Engineer: A phenylalanine on a strand, with a helix alongside, marks this site on an HTH asnC-type domain-containing protein from Bacteroidota. The binder is a nanobody.

The target sequence is: MDKLDQTDRKILQLLQQDCRITIKELSEKLYLSNTPVYERVKKLERNGIIKNYVAVLDPEKIDKSMVVFISVSITKHTRDVVEQLRNDALALPEVMEFYITSGSFDAMMKIMVKDMHAFQFFLQEKLSTLEYITRFNSTFVISSSDKIGYDL

The starting nanobody is: QVQLVESGGGSAQPGGSLRLSCAVSGSISSFLRMGWFRQAPGKQRELVARIFRARGRINYADSVKGRFTISRDNGWNTVYLQSNSLKPEDSAVYYCNVFELGSSGKDGRDYWGQGTQVTVSS

The two are predicted to dock like this:
């Protein structure tokens, strides 16, 4: 496995700022010709260091402005039940993130919905069907902040 | 504080019937589902039948479809399980279950009854 060199790190930094940057623009900023820059980008993609290129959306503008974290406890802490919970939870469109946790609860999920009515519907029609959940606690997000991009 | 009391268990011959009842008492603010589970010696507890408050949807275990019927009274104070065409493999302790939804959807949890024994002679 090749380690990231300084040129690779610079490419990744520039791509994280604007992934629409062209090979020509990258080459100019790196003082390299186009072919080796192109080959480095393709290697980073092929090796899975660059996983995907995606648009980042504003949740408030797509009716997903309510964020709730739900912590759950399950009947048995076995591999089979944990995997069933993971698969069933991630199959629900409202569930954006899923975590296995330690402490008072066994897992946590990030829910994104339009409003409280949508959240109540989710609880009653979808979460309720997961029979192995014995307890849950909801934490409603009042406000949030995030960063995009890793420091390299 | 929700209390669940099962009744109607007992002995039956193969092909016989029993009607199980679960009385739900105490302060229950809201619930998502009520149902019946069973556990035979040496086996895991399994779902028998469940009724959801939303739209009255019902799920049955494959092993009891067409033989068992879950129902409730109008006030959801009693949940019933009509168990027909009983087989020896239906012998188990039957438990009533309610999944209560706390105020504003902040918390949810299961409540269980003590269980009632059903024995079908072989």
């Amino acid at each position: 496995m090749d380690k990231l060199d300084q040129t690779d790190r610079k490419i990744l930094q520039l791509l994280q700022q604007d992934c629409r940057i062209t090979i020509k623009e990258l080459s100019e900023k790196l003082y390299l010709s186009n072919t080796p820059v192109y080959e480095r980008v393709k290697k980073l993609e092929r090796n899975g260091i660059i996983k995907n290129y995606v648009a980042v959306l504003d949740p408030e503008k797509i009716d997903k402005s309510m964020v709730v974290f739900i912590s759950v406890s399950i009947t048995k802490h076995t591999r089979d039940v944990v995997e069933q919970l993971r698969n069933d939870a991630l199959a629900l469109p409202e569930v954006m993130e899923f975590y296995i946790t330690s402490g008072s609860f066994d897992a946590m999920m990030k829910i994104m919905v339009k409003d409280m009515h949508a959240f109540q519907f989710f609880l009653q029609e979808k979460l309720s069907t997961l029979e192995y959940i014995t307890r849950f606690n909801s934490t409603f997000v009042i406000s949030s902040s995030d960063k995009i991009g890793y420091d390299l | 504080q929700v209390q669940l009391v099962e009744s109607g268990g007992g002995s039956a011959q193969p092909g016989g019937s029993l009607r199980l009842s679960c009385a739900v008492s105490g302060s229950i603010s809201s619930f998502l589902r009520m149902g019946w589970f069973r556990q035979a010696p040496g086996k895991q507890r399994e779902l028998v039948a469940r009724i959801f408050r939303a739209r009255g949807r019902i799920n049955y275990a494959d092993s009891v479809k067409g033989r068992f019927t879950i129902s409730r009274d109008n006030g959801w104070n009693t949940v019933y399980l009509q168990s027909n065409s009983l087989k020896p493999e239906d012998s188990a302790v039957y438990y009533c279950n309610v999944f209560e939804l706390g105020s504003s959807g902040k918390d949810g949890r299961d409540y269980w009854g003590q269980g009632t024994q059903v024995t079908v002679s072989s």

How do they meet?

Analyst: Every structure and outcome here is computed, and none is measured. The binder's CDR3 loop runs along the target strand bearing that phenylalanine, Phe136, while CDR1 and CDR2 meet the helix and loop from Gln124 to Glu131. Numbering is sequential along each chain, following no antibody scheme. Each candidate is built on and compared with the reference, the best design so far.

Engineer: Binder Gly108 makes a backbone-to-backbone hydrogen bond with target Phe136. What is the predicted effect of Gly108 to Leu on binding?

Analyst: Negative. The candidate has no reliable placement on the target. A bulky side chain may crowd the closely paired backbones.

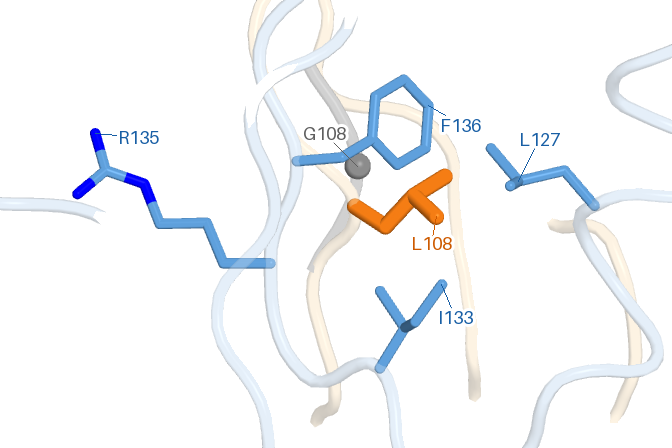
Gly108 to Leu is overlaid on the earlier pose near target Ile133, Arg135 and Phe136, with the old side chain gray, the new one orange and target residues blue. Only one of the repeated predictions is pictured each time, with dashes for its possible hydrogen bonds; the text goes by what most predictions agree on, which may be fewer bonds.

Engineer: Binder Arg109 grazes target Thr134 and Arg135. Should Arg109 to Ser count as a predicted gain in binding?

Analyst: No, it is about neutral, so Arg stays. Serine brushes the same residues, suggesting that the long, charged side chain contributes little.

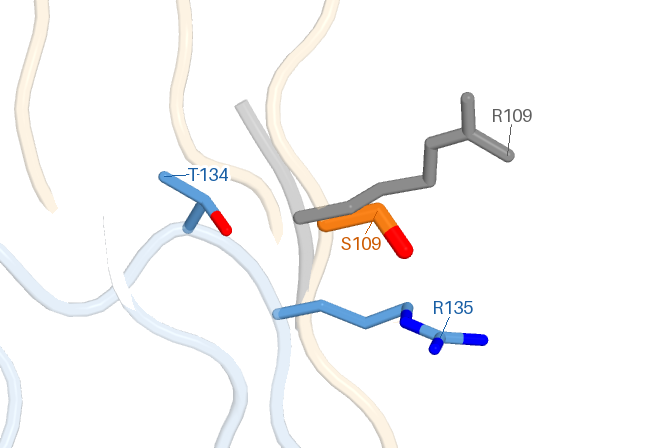
Arg109 to Ser is shown beside target Thr134 and Arg135.

Engineer: Back at the glycine paired with target Phe136, does Gly108 to Met make the binder less effective?

Analyst: Yes, predicted binding is weaker, and the pose is uncertain. Methionine is more flexible than leucine but similarly large, which again points to crowding.

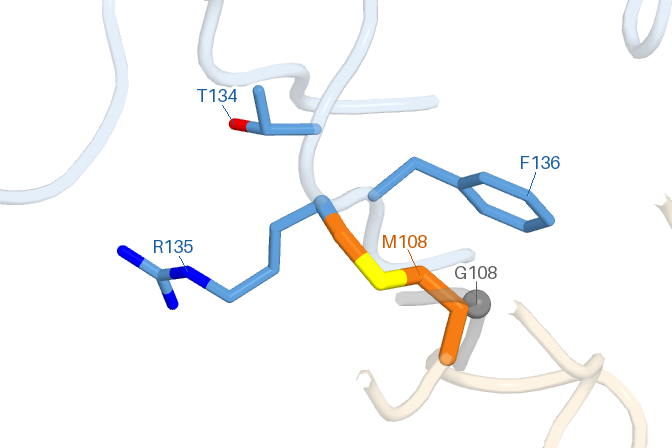
Gly108 to Met is shown with target Thr134, Arg135 and Phe136.

Engineer: In CDR1, Arg33 hydrogen-bonds to the backbone of target Ser128. Does Arg33 to Tyr give the target a stronger partner?

Analyst: No, a weaker one is predicted, without a dependable pose. A rigid ring probably cannot reproduce arginine's reach toward backbone carbonyls.

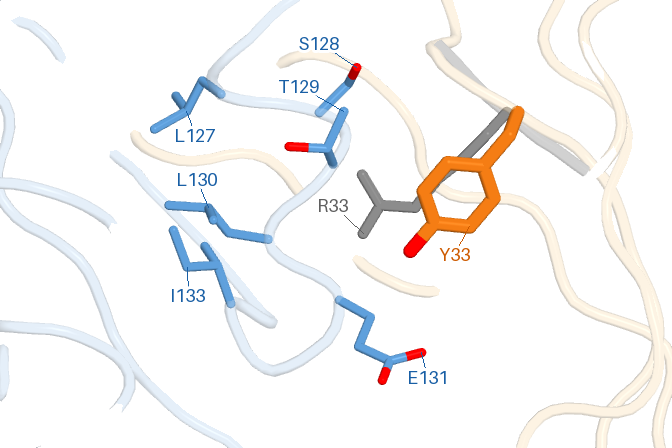
Arg33 to Tyr is overlaid on the earlier pose near target Ser128, Leu130 and Glu131.

Engineer: Binder Gly105 hydrogen-bonds through its backbone to target Ser138, and binder Asp107 bonds to target Asn137. What is the effect of Gly105 to Val with Asp107 to Met?

Analyst: Negative for predicted binding, and no clear complex emerges. Valine may restrict the loop, or methionine may forfeit a polar contact, but the swaps cannot be separated.

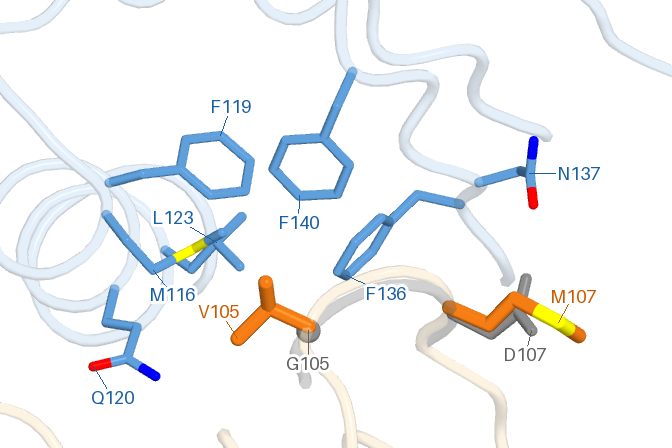
Gly105 to Val and Asp107 to Met are shown near target Phe119, Leu123 and Asn137.

Engineer: Binder Leu101 rests against target Phe136. Is Leu101 to Lys a gain when combined with Asp107 to Glu, at the residue bonded to target Asn137?

Analyst: No, the candidate is expected to lose binding, and its placement is unresolved. A charge beside the aromatic ring could be costly, as could the longer acid. The starting design remains the reference.

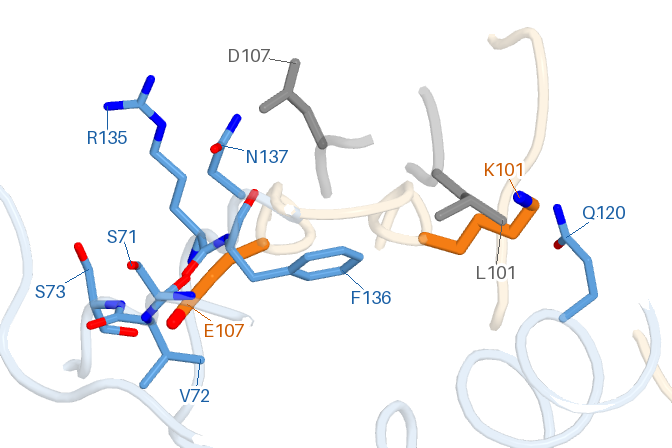
Leu101 to Lys and Asp107 to Glu are overlaid on the earlier pose near target Phe136 and Asn137.

Engineer: Binder Lys106 pairs its backbone with that of target Ser138. Does Lys106 to Val leave the binder less effective?

Analyst: No, it is predicted to bind better and becomes the reference. Valine keeps a backbone hydrogen bond to Ser138 and nestles against that residue and target Phe119, Leu123 and Phe140. A compact, nonpolar side chain likely suits this largely hydrophobic patch. Binder Arg33 and Asp107 also gain bonds to the target backbone, at Glu131 and Ser138 respectively.

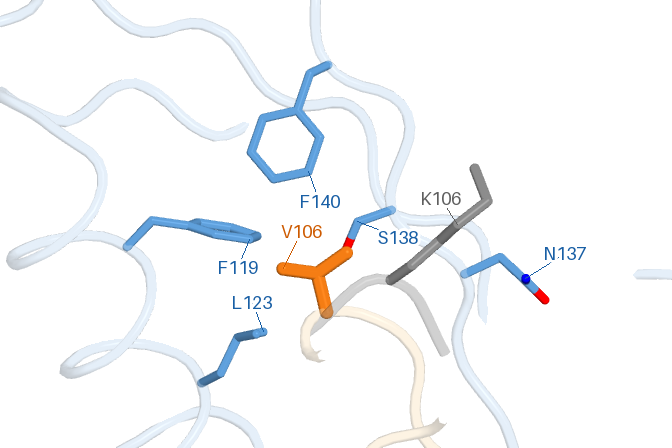
Lys106 to Val is shown among target Phe119, Leu123, Ser138 and Phe140.

Engineer: Binder Gly105 now just skims target Leu123. Does Gly105 to Ala make a stronger partner?

Analyst: No, a far weaker one in the prediction, with no trustworthy pose. The swap adds only a methyl group, so the loop may need a backbone shape that glycine adopts most easily.

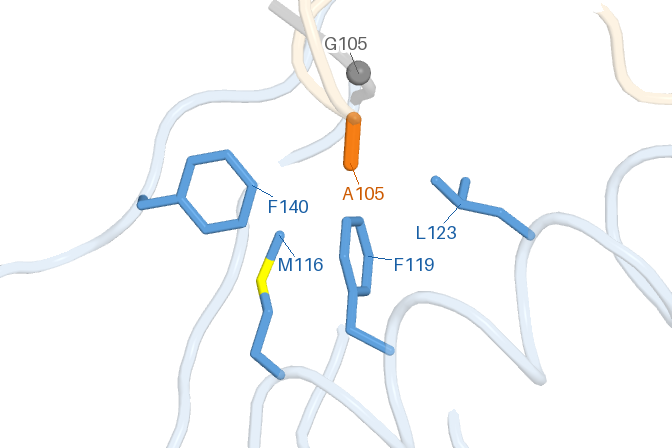
Gly105 to Ala is shown near target Met116, Phe119, Leu123 and Phe140.

Engineer: Ser30 in CDR1 has no lasting target contact, and binder Gly108 still pairs with target Phe136. What is the effect of Ser30 to Ala with Gly108 to Ala?

Analyst: Positive for predicted binding, and both enter the reference. Ala108 keeps the backbone bond and adds packing against Phe136, while Ala30 still makes no steady contact. Hydrogen bonds from binder Arg33 to the target's Leu130 backbone and from binder Asp107 to target Asn137 drop out. A methyl plausibly fits where leucine and methionine are too large, though neither swap is isolated.

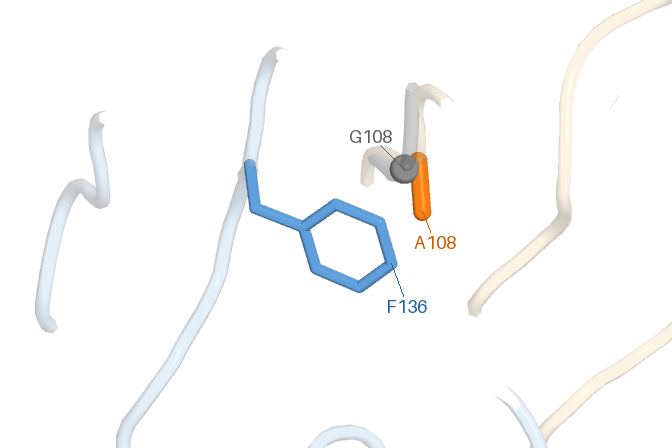
Gly108 to Ala is shown beside target Phe136.

Engineer: Binder Asp110 lies against target Thr134, their backbones hydrogen-bonded. Is Asp110 to Glu a gain-of-binding swap?

Analyst: Yes, it gains predicted binding and is carried forward. Glutamate has the same charge and makes the same contacts, so these do not explain the improvement.

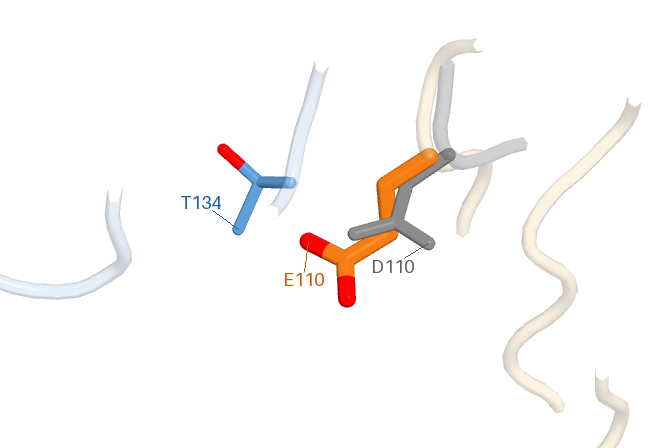
Asp110 to Glu is shown beside target Thr134.

Engineer: In CDR2, Phe52 leans on target Thr129. Does Phe52 to Ile make the binder less effective?

Analyst: No, about equally effective as modelled, so Phe stays. Isoleucine contacts target Glu131 instead, binder Arg50 also packs there, and binder Arg33 regains its bond to the target's Leu130 backbone. The changes may offset one another.

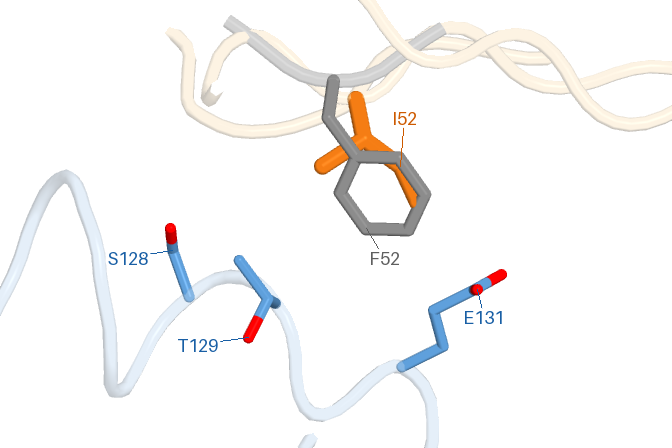
Phe52 to Ile is shown with target Ser128, Thr129 and Glu131.

Engineer: Binder Val106 sits among target Phe119, Leu123, Ser138 and Phe140. Does Val106 to Ile give the target a stronger partner?

Analyst: No, a roughly equivalent one is predicted, and Val stays. Isoleucine loses Leu123 but keeps the other contacts, including the hydrogen bond to Ser138. The extra carbon appears tolerated without adding anything.

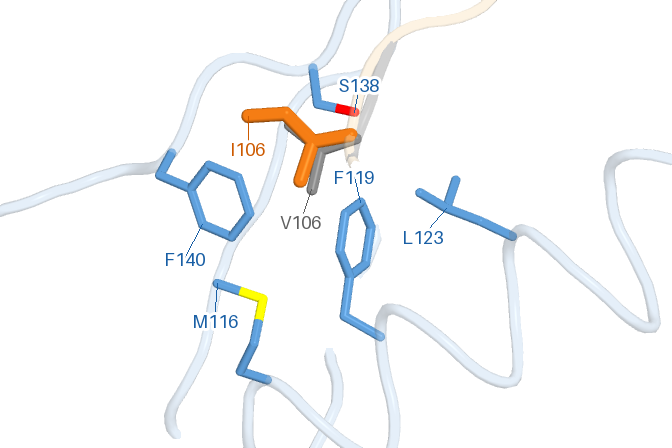
Val106 to Ile is shown among target Phe119, Leu123, Ser138 and Phe140.

Engineer: Arg55 in CDR2 brushes target Glu125, and binder Gly105 lightly touches target Gln120 and Leu123. What is the effect of Arg55 to Lys with Gly105 to Leu?

Analyst: Negative for computed binding. Lys55 still only brushes Glu125. Leu105 reaches target Met116, Phe119 and Gln120 and bonds through its backbone to Ser138. Nearby binder residues gain contacts too, but Val106 loses target Phe119 and Leu123. Replacing glycine may reshape the loop at valine's expense, although the lysine's share is unknown.

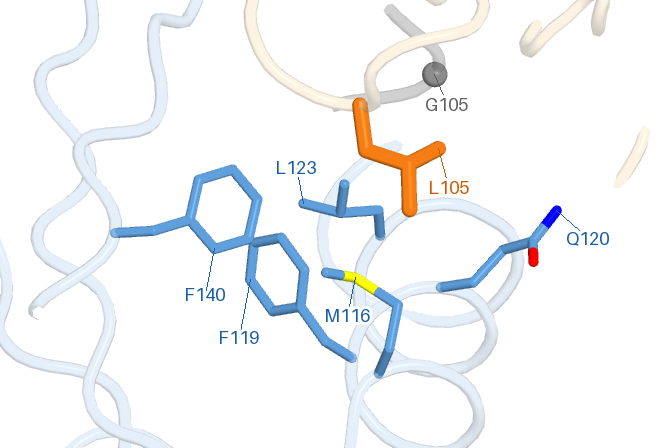
Gly105 to Leu is shown near target Met116, Phe119, Gln120 and Leu123.

Engineer: Glu100 in CDR3 makes no consistent contact with the target. Should Glu100 to Ala count as a gain?

Analyst: Yes, predicted binding improves, making this the reference. Alanine has no steady contact either, but binder Arg53 now touches and hydrogen-bonds to target Gln124, while binder Arg33 loses its bond to target Ser128. The effect seems indirect, perhaps because removing the charge lets the loops settle differently.

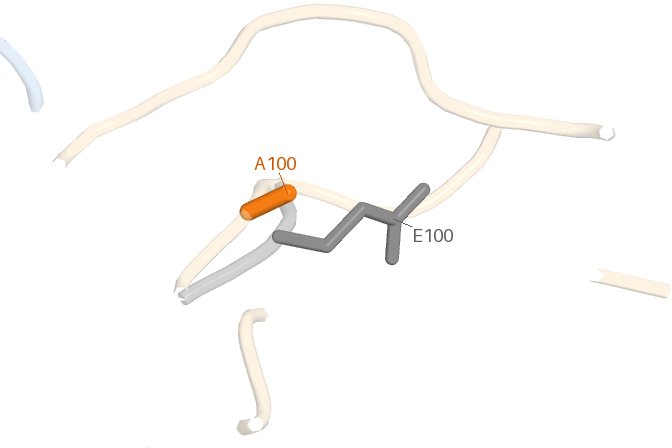
Glu100 to Ala is shown with no target residue close enough to draw.

Engineer: Binder Asp107 lies against target Asn137 and bonds to the backbone of Ser138. Does Asp107 to Gln render the binder less effective?

Analyst: Yes, less effective in the prediction. Glutamine still touches Asn137 but loses the hydrogen bond, and binder Val106 loses target Phe119. The short acid may hold this stretch in position, which also fits the paired swaps containing Met and Glu here.

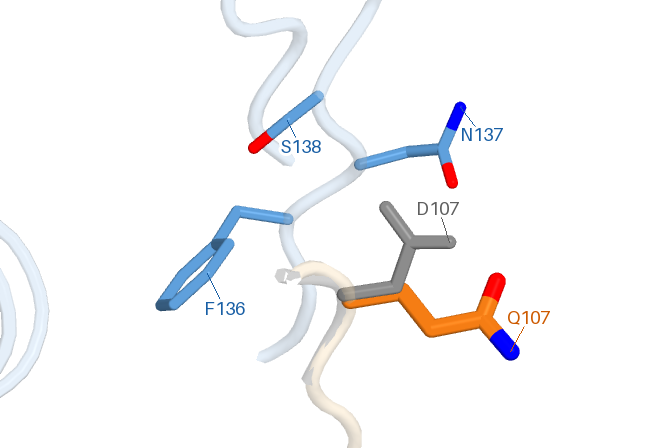
Asp107 to Gln is shown with target Phe136, Asn137 and Ser138.

Engineer: Binder Val106 contacts target Phe119, Leu123, Ser138 and Phe140, while binder Arg109 grazes target Thr134 and Arg135. Does Val106 to Phe with Arg109 to Tyr make a stronger partner?

Analyst: No, a comparable one is predicted, so neither is kept. Phe106 trades packing at Leu123 and Ser138 for target Met116 and Gln120, retaining both aromatic neighbours and its backbone bond to Ser138. Tyr109 settles against Arg135, and binder Asp107 regains its bond to target Asn137. The swaps may each be neutral, or they may cancel.

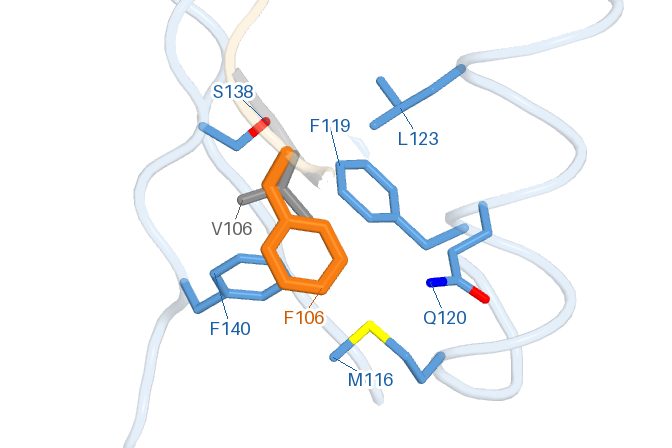
Val106 to Phe is shown among target Met116, Phe119, Gln120 and Phe140.

Engineer: Binder Phe99 rests on target Ile133, Thr134 and Phe136, and binder Ala108 both touches and pairs with Phe136. What is the effect of Phe99 to Leu with Ala108 to Asp?

Analyst: Strongly negative for predicted binding, with no reliable pose. Leucine may cover the strand less well, and aspartate brings bulk and charge beside an aromatic ring. Either or both could be responsible.

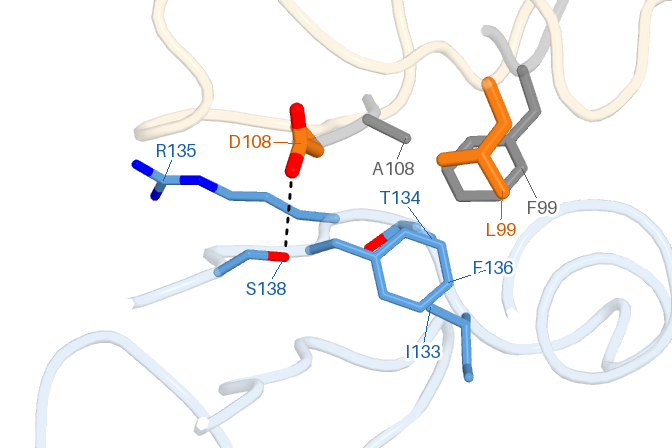
Phe99 to Leu and Ala108 to Asp are shown near target Ile133, Thr134 and Phe136.

Engineer: Which design is best overall?

Analyst: The one carrying Ser30 to Ala, Glu100 to Ala, Lys106 to Val, Gly108 to Ala and Asp110 to Glu. It is predicted to bind far better than the start, with a confidently modelled interface.

Its sequence is: QVQLVESGGGSAQPGGSLRLSCAVSGSISAFLRMGWFRQAPGKQRELVARIFRARGRINYADSVKGRFTISRDNGWNTVYLQSNSLKPEDSAVYYCNVFALGSSGVDAREYWGQGTQVTVSS

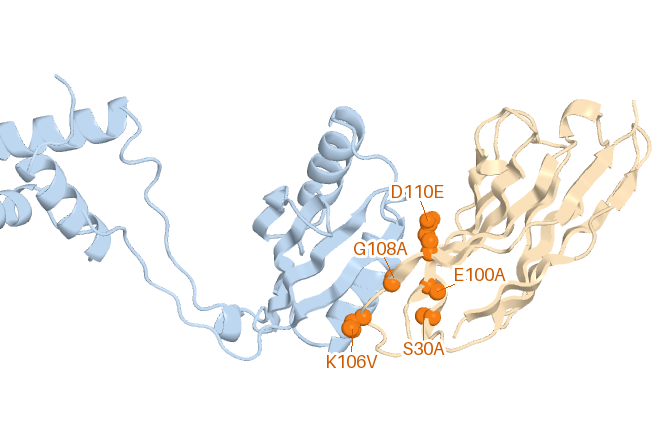
The whole final complex shows the target in pale blue and the binder in pale orange, with side chains that differ from the start as orange spheres.

Engineer: What does this target want from a binder?

Analyst: The predictions favor a CDR3 that hydrogen-bonds along the target strand from Thr134 to Ser138 and surrounds Phe136 with nonpolar side chains: binder Phe99, Leu101 and a small residue at 108, joined by Leu32 from CDR1. Binder position 106 does best with a hydrophobic side chain facing target Phe119 and Phe140, and valine is enough. Around it, the favored binder residues are Gly105, Asp107 and, for less clear reasons, Ala100 and Glu110.

Along the target's helix and loop, the modelled interface is more polar. Binder Arg33 bonds to the target backbone, Arg50 forms a salt bridge with target Glu131, and Arg53 bonds to target Gln124. Binder positions 52 and 109 show some latitude. The predictions argue against bulk at 108, replacing Gly105, lengthening Asp107 and putting tyrosine at 33. Charge at 101 or 108 also looks unfavorable, though that evidence comes only from paired swaps.